# Fitting a Helical Minibinder to a Eubacterium Protein

The starting design is a 90-residue, three-helix minibinder with no well-defined seat on its target, a helix-turn-helix domain-containing protein from Eubacterium. All structures and outcomes here are predictions, untested by experiment.

Target sequence, possibly a single domain: YKGGDKMVLDSNIIGNRIKKFREASNITQEQLGEQINLSRNQVSNLERGTNKLSYKTLTELCDALNVCPCELICGAYHKTVSENTIDLIKHMDEDDQEVVYQMILAYKETKERLKNKR

Starting binder: SSNLTTPADYARARRLIAVADIIARNFARKIESYVPGDRELGRLLGELRDIMYAYAGLEISSRELVRRIRATMARVNDVTARRLAEQAAQ

Predicted complex (target, then binder):
């Protein structure tokens, strides 16, 4: 959890993804808890969506389950590039969002110049 | 070198790098469609990526990033315009 005041996505949806990836890795809730320094009950609560994810826990989950944050938060590496980019930006703080926005603007200005010269 | 020290810093850097790579790849593909195989443009596009990585790694400020991106993009624009003019003269 980072950036604004709270996560944008539903904790129940993220929890179900945690469970899916844990089961795909063939490890128990207790084994996952050992890797991320949480009790079995805390892992169970995360999977049911009753506990909010901290950025620390999210990072540790991604490392333990060998997945990127976008797979847990957004659920779709298969989304279109624009949808994936929007989902990633939503979880950035204001300073990082402004940096990304300025980068997009600079690239867009160049793309428009190229389009007009063709 | 990296100034990243906390798990939150690494998670932030991963998100920035993921977005930067998506946008840079899309932009590089567009440039290639207009000016294929140009070595100078290839180096400049690599510089844009390096600037984003330095920001994600906490090596430069947001103000410095914007300054460097705009300067490098000005060079991209100049080189691209020259290459397109050369193509049109053929």
């Amino acid at each position: 959890y980072k950036g604004g005041d709270k996560m944008v996505l539903d904790s129940n949806i993220i929890g179900n993804r945690i469970k899916k990836f844990r089961e795909a890795s063939n490890i128990t809730q207790e084994q996952l808890g050992e890797q991320i320094n949480l009790s079995r009950n805390q892992v169970s609560n995360l999977e049911r969506g009753t506990n909010k994810l901290s950025y620390k826990t999210l990072t540790e989950l991604c490392d333990a389950l060998n997945v990127c944050p976008c797979e847990l938060i957004c659920g779709a590496y298969h989304k279109t590039v624009s949808e994936n980019t929007i989902d990633l930006i939503k979880h950035m703080d204001e300073d990082d969002q402004e940096v990304v926005y300025q980068m997009i603007l600079a690239y867009k200005e160049t793309k428009e110049r190229l389009k007009n010269k063709r | 070198s990296s100034n990243l020290t906390t798990p939150a810093d690494y998670a932030r850097a991963r998100r920035l790098i993921a977005v930067a790579d998506i946008i840079a790849r899309n932009f590089a593909r567009k440039i290639e469609s207009y000016v294929p195989g140009d070595r100078e443009l290839g180096r400049l596009l690599g510089e844009l990526r390096d600037i984003m990585y330095a920001y994600a790694g906490l090596e430069i400020s947001s103000r410095e990033l914007v300054r460097r991106i705009r300067a490098t993009m000005a060079r991209v624009n100049d080189v691209t315009a020259r290459r397109l003019a050369e193509q049109a003269a053929q």

Each variant is compared with the parent sequence, meaning the best design so far.

## 1. Position 16

The first variant has tyrosine in place of Leu16, in binder helix 1, where the parent's contacts are uncertain. It is predicted to bind more weakly, so leucine stays. The binder's placement remains unsettled, and poor accommodation of the larger, more polar ring is only a guess.

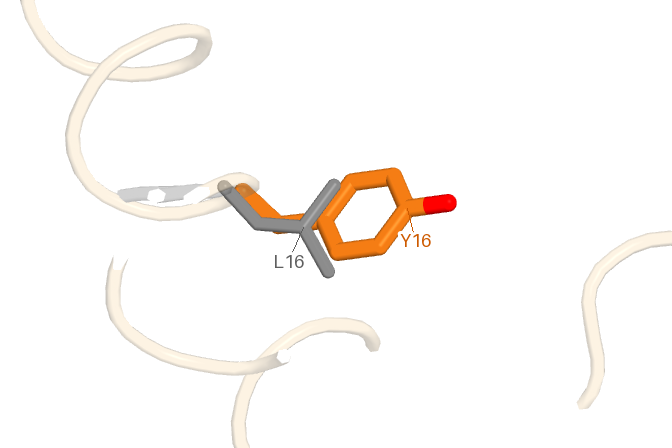
Tyrosine (orange) in place of Leu16 (gray), with the old binder laid onto the new pose; target residues, blue elsewhere, are too distant to appear. Only one of the repeated predictions is pictured each time, with dashes for its possible hydrogen bonds; some don't hold up in repeat predictions, and the text doesn't count them.

## 2. Positions 22 and 34

Helix 1 receives threonine in place of Ile22 and arginine in place of Tyr34, neither of which has a reliable partner. The modelled interface is about as good as before, and the parent stands. These more polar side chains leave the docking unresolved.

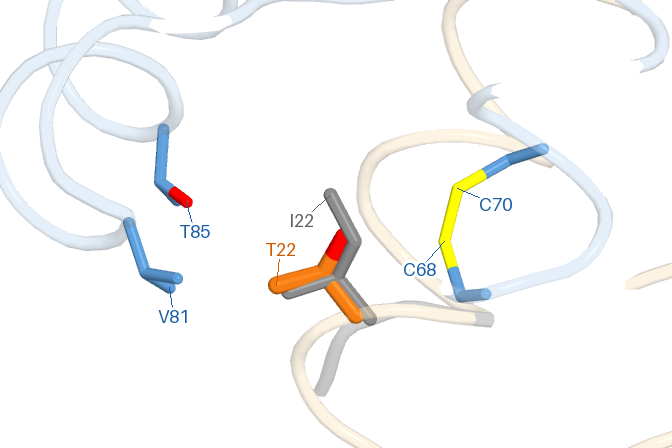
Threonine in place of Ile22, old binder overlaid on the new pose, with target Cys68, Cys70, Val81 and Thr85.

## 3. Position 77

Aspartate in place of Asn77 adds negative charge to helix 3, at a site of unknown contacts. The predicted effect is neutral, and asparagine remains. The two side chains are similar in shape, and neither gives a definite pose.

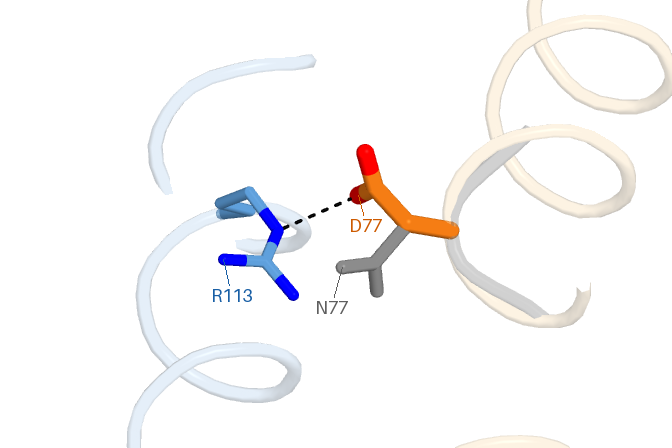
Aspartate in place of Asn77, old binder overlaid on the new pose, with target Arg113.

## 4. Positions 16 and 52

Isoleucine appears in place of both Leu16 in helix 1 and Met52 in helix 2, whose partners are undefined. The pair is predicted to destabilize the complex and is dropped. No dependable contacts explain this, though β-branched isoleucine may suit these helices less well.

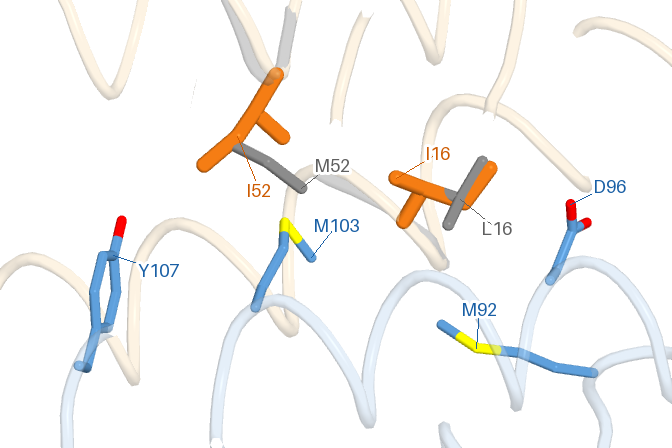
Isoleucine in place of Leu16 and Met52, old binder overlaid on the new pose, with target Met92, Asp96, Met103 and Tyr107.

## 5. Position 70

Valine in place of Arg70 removes a charged helix 3 side chain with no assignable contacts. Predicted binding hardly changes, so arginine is retained. The binder's position is still too uncertain to say why.

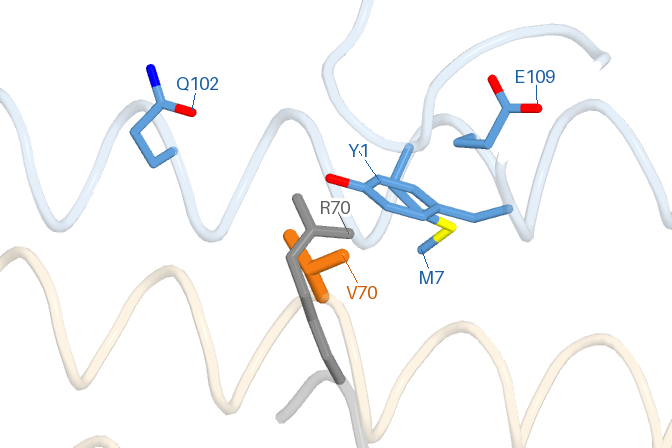
Valine in place of Arg70, with target Tyr1, Met7, Gln102 and Glu109.

## 6. Positions 18, 31 and 73

This variant combines leucine in place of Ala18 and alanine in place of Ile31, both in helix 1, with glutamate in place of Met73 in helix 3. None has established partners. The modelled interface deteriorates, and all three replacements are discarded. Losing two large hydrophobic side chains may cost packing, but no clear pose confirms this.

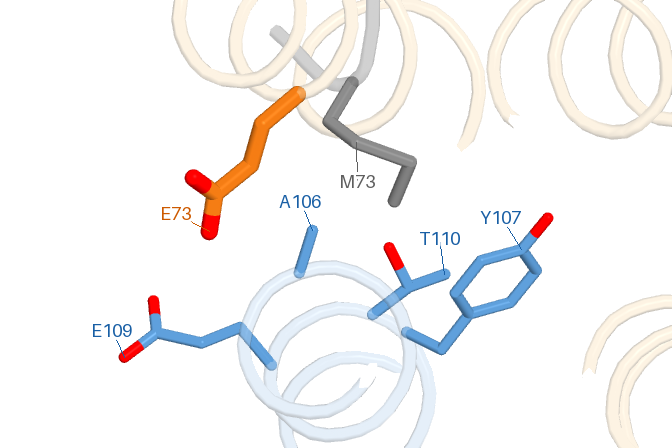
Glutamate in place of Met73, with target Ala106, Tyr107, Glu109 and Thr110.

## 7. Position 52

Helix 2 takes phenylalanine in place of Met52, whose contacts remain unresolved. Predicted affinity stays about level, and methionine is kept. The ring does rest against target Val99, Val100 and Met103, but reaching this hydrophobic patch is apparently insufficient by itself.

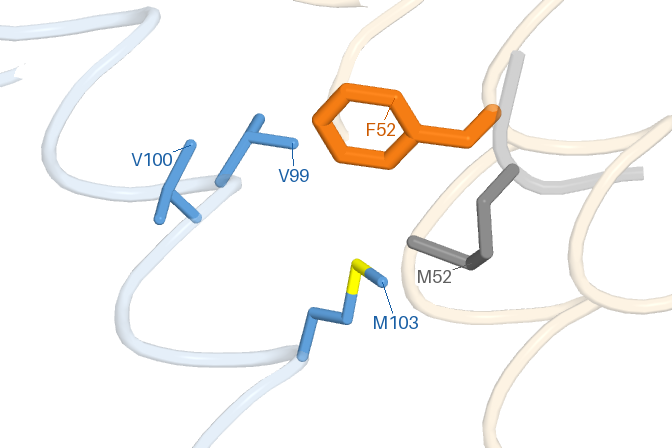
Phenylalanine in place of Met52, with target Val99, Val100 and Met103.

## 8. Position 30

Leucine in place of Lys30 alters another helix 1 residue without identifiable partners. The variant is predicted to bind far more tightly and becomes the parent sequence.

Leu30 nestles among target Tyr107, Thr110, Lys111 and Leu114, which line one face of a helix. Even threonine and lysine offer nonpolar surface, through a methyl group and a hydrocarbon stem. Leucine probably covers this patch without the cost of burying a charge, helping the binder settle into one orientation.

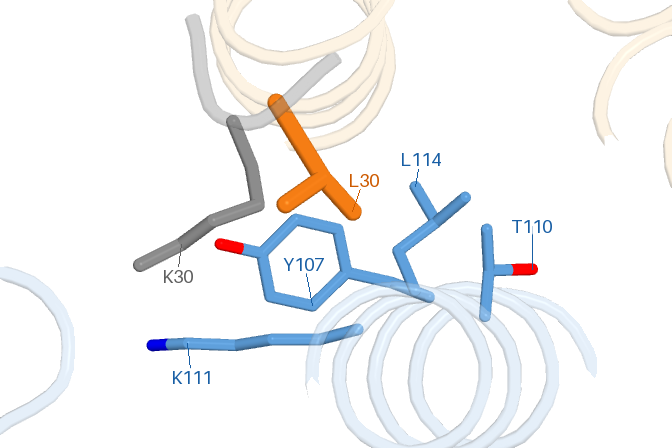
Leucine in place of Lys30, with target Tyr107, Thr110, Lys111 and Leu114.

## 9. Positions 34 and 65

Next come isoleucine in place of Tyr34, which touches target Leu114, and tyrosine in place of Leu65, which meets target Val99 from helix 3. The predicted effect is negative, and neither is adopted.

Ile34 contacts target Leu114 and Arg118, while Tyr65 stays against Val99 and hydrogen-bonds to its backbone. Elsewhere, binder Met52 gains target Val100, but binder Val19 and Ile69 lose target Met92 and Met103, respectively. That lost hydrophobic packing may outweigh the additions, though neither replacement can be blamed alone.

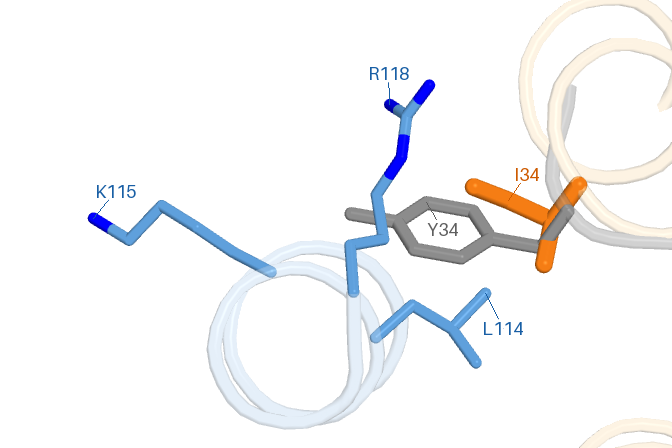
Isoleucine in place of Tyr34, with target Leu114, Lys115 and Arg118.

## 10. Positions 24 and 62

Leucine in place of Ala24, a helix 1 residue with no consistent target contact, accompanies arginine in place of Ser62, which grazes target Asp95 and Val99 from helix 3. The modelled interface improves, and both are carried forward.

Leu24 reaches target Met103. Arg62 lies along target Asp95, Glu98 and Val99, forming a salt bridge with Asp95, and binder Val19 picks up target Ile89. The longer side chains plausibly fill gaps, one beside a nonpolar surface and one beside an acidic one, but their contributions cannot be separated.

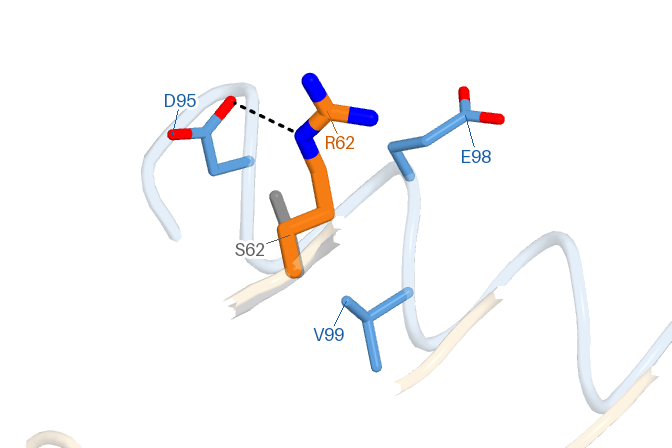
Arginine in place of Ser62, old binder overlaid on the new pose, with target Asp95, Glu98 and Val99.

## 11. Positions 27, 29 and 55

Helix 1 takes valine in place of Phe27 and tryptophan in place of Arg29, and helix 2 takes lysine in place of Tyr55. Phe27 covers target Ala106, Tyr107 and Thr110, Arg29 has no lasting target partner, and Tyr55 hydrogen-bonds to target Asp96 while touching Val99.

The variant is predicted to bind far more weakly and is rejected. The binder no longer docks in a definite way. Removing two aromatic contacts is a likely cause, although the tryptophan could also contribute.

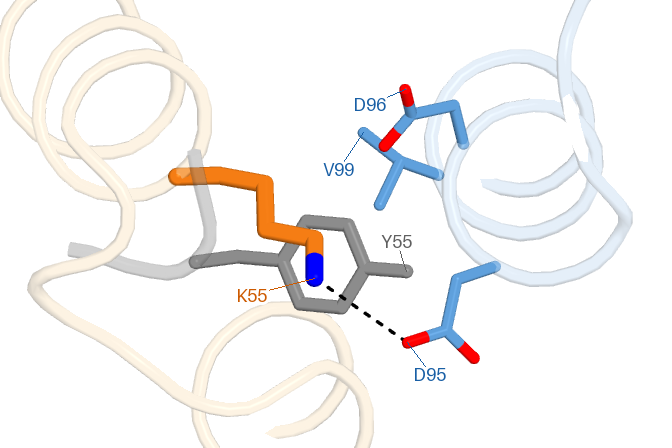
Lysine in place of binder Tyr55, with target Asp95, Asp96 and Val99.

## 12. Positions 10 and 80

Valine in place of Tyr10, which makes no regular target contact from helix 1, is paired with asparagine in place of binder Thr80, which meets target Leu114 from helix 3. The predicted effect is negligible, leaving the parent unchanged. Val10 stays uninvolved and Asn80 preserves the Leu114 contact, which may explain the tolerance. Binder Asn77 loses its hydrogen bond to target Arg113 at little apparent cost.

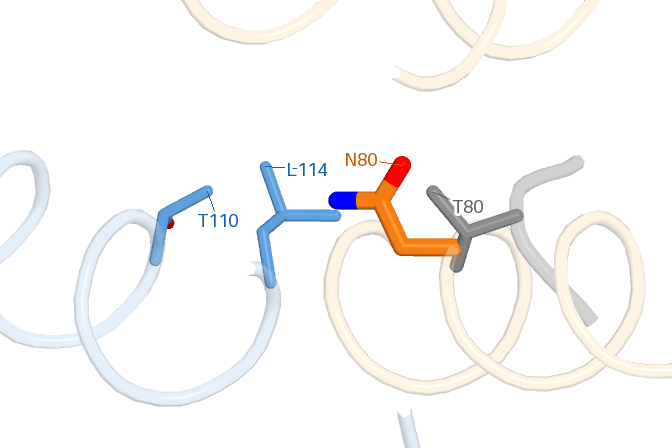
Asparagine in place of binder Thr80, with target Thr110 and Leu114.

## 13. Position 73

Glutamine in place of Met73 changes a helix 3 residue resting on target Ala106. The modelled interface neither improves nor deteriorates appreciably, so methionine stays. Gln73 keeps that contact and adds a hydrogen bond to the Ala106 backbone, which perhaps just repays the cost of taking its amide out of water.

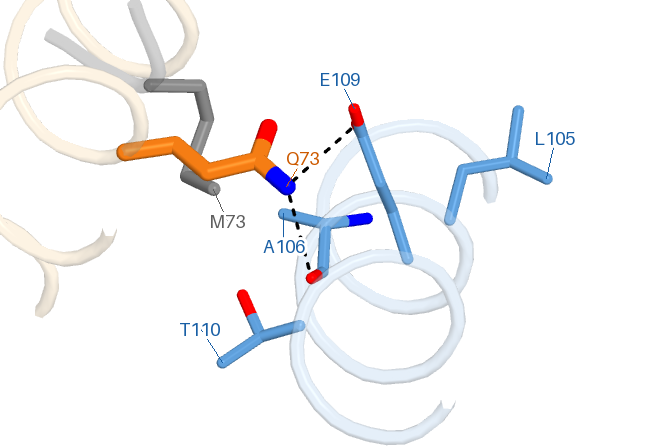
Glutamine in place of Met73, with target Leu105, Ala106, Glu109 and Thr110.

## 14. Position 14

Glutamate in place of Arg14 reverses a helix 1 charge that only brushes target Ile73 and Cys74. Predicted binding is much the same, and the parent is retained. Glu14 skims target Leu9, while binder Ile22 gains target Val81. Position 14 seems too peripheral for its charge to matter.

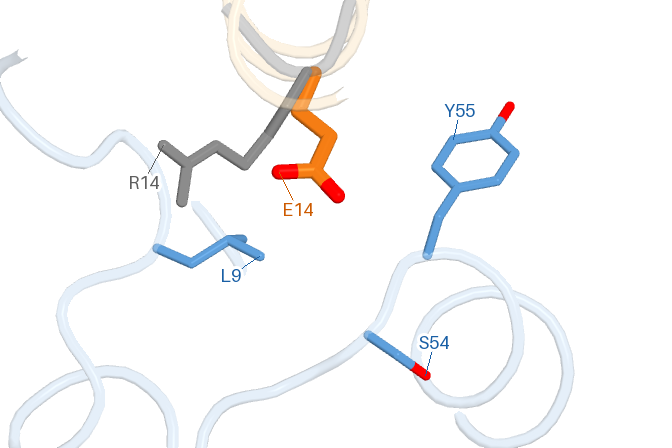
Glutamate in place of Arg14, old binder overlaid on the new pose, with target Leu9, Ser54 and Tyr55.

## 15. Positions 22, 65 and 77

This variant has glutamate in place of Ile22, alanine in place of Leu65 and leucine in place of Asn77. In the parent, Ile22 touches target Thr85, Leu65 touches target Val99, and Asn77 lies against target Arg113 and hydrogen-bonds to it. Together the replacements are predicted to stabilize the complex, and all enter the parent sequence.

The binder shifts. Glu22 contacts target Val81, Ser82 and Thr85, hydrogen-bonding to both hydroxyls and to the Ser82 backbone. Ala65 still meets Val99, and Leu77 spreads across target Glu109, Thr110 and Arg113. Binder Leu48 and Val66 gain target Met103 and Val99, respectively, and binder Arg62 adds a salt bridge to target Glu98.

A carboxylate suits the hydrogen-bond donors where the target's loop enters a helix, leucine offers more nonpolar surface, and the small alanine may allow a closer approach. Any of these could contribute.

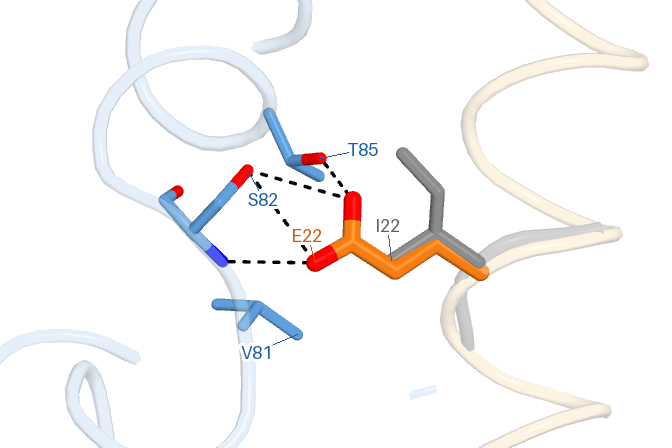
Glutamate in place of Ile22, old binder overlaid on the new pose, with target Val81, Ser82 and Thr85.

## 16. Position 62

Valine in place of Arg62 removes a side chain that touches target Val99 and forms salt bridges with target Asp95 and Glu98. The complex is predicted to be about equally stable, and arginine is kept.

Val62 still contacts Asp95 and Val99. Binder Tyr55 gains a hydrogen bond to the backbone of target Asp96, and the backbone of binder Leu77 gains one to target Arg113. Either these compensate, or the salt bridges contribute little beyond packing.

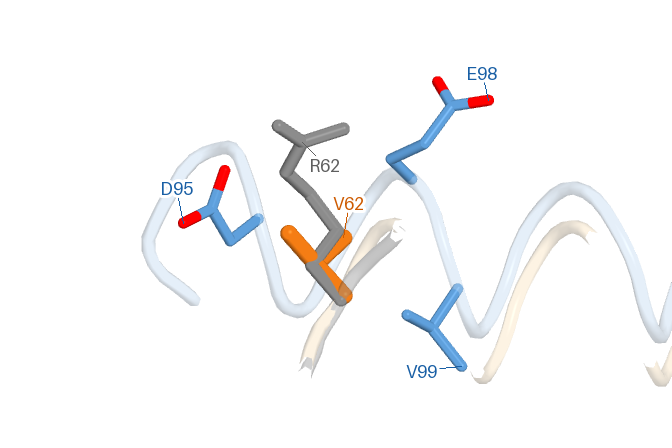
Valine in place of Arg62, with target Asp95, Glu98 and Val99.

## What the target favors

The best design is variant 15, predicted to bind far more tightly than the start. It carries the replacements Glu22, Leu24, Leu30, Arg62, Ala65 and Leu77.

Its sequence: SSNLTTPADYARARRLIAVADEILRNFARLIESYVPGDRELGRLLGELRDIMYAYAGLEISRREAVRRIRATMARVLDVTARRLAEQAAQ

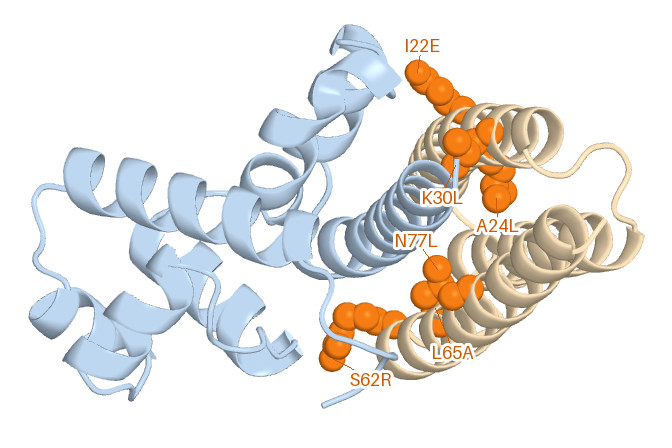
The whole final complex, with the target pale blue, the binder pale orange and side chains that differ from the start as orange spheres.

The predictions favor hydrophobic coverage of the target helix from Val99 to Leu114. The clearest preference is for leucine over lysine at binder position 30, with Phe27 packing alongside. Binder Leu24, Leu48, Met52 and Ile69 gather around target Met103, while binder Leu16 and Val19 extend the interface to target Met92.

Polar contacts border this core: binder Glu22 with target Ser82 and Thr85, and binder Tyr55 with target Asp96. Glu22 is favored in company with a small residue at 65 and leucine at 77. Position 62 accepts arginine or valine, and position 73 methionine or glutamine, so an extra salt bridge or hydrogen bond need not improve predicted binding.

The predictions disfavor tyrosine at binder position 16, the pairing of Ile34 with bulky Tyr65 and, most strongly, the combination that removes the aromatic rings at 27 and 55 while adding Trp29.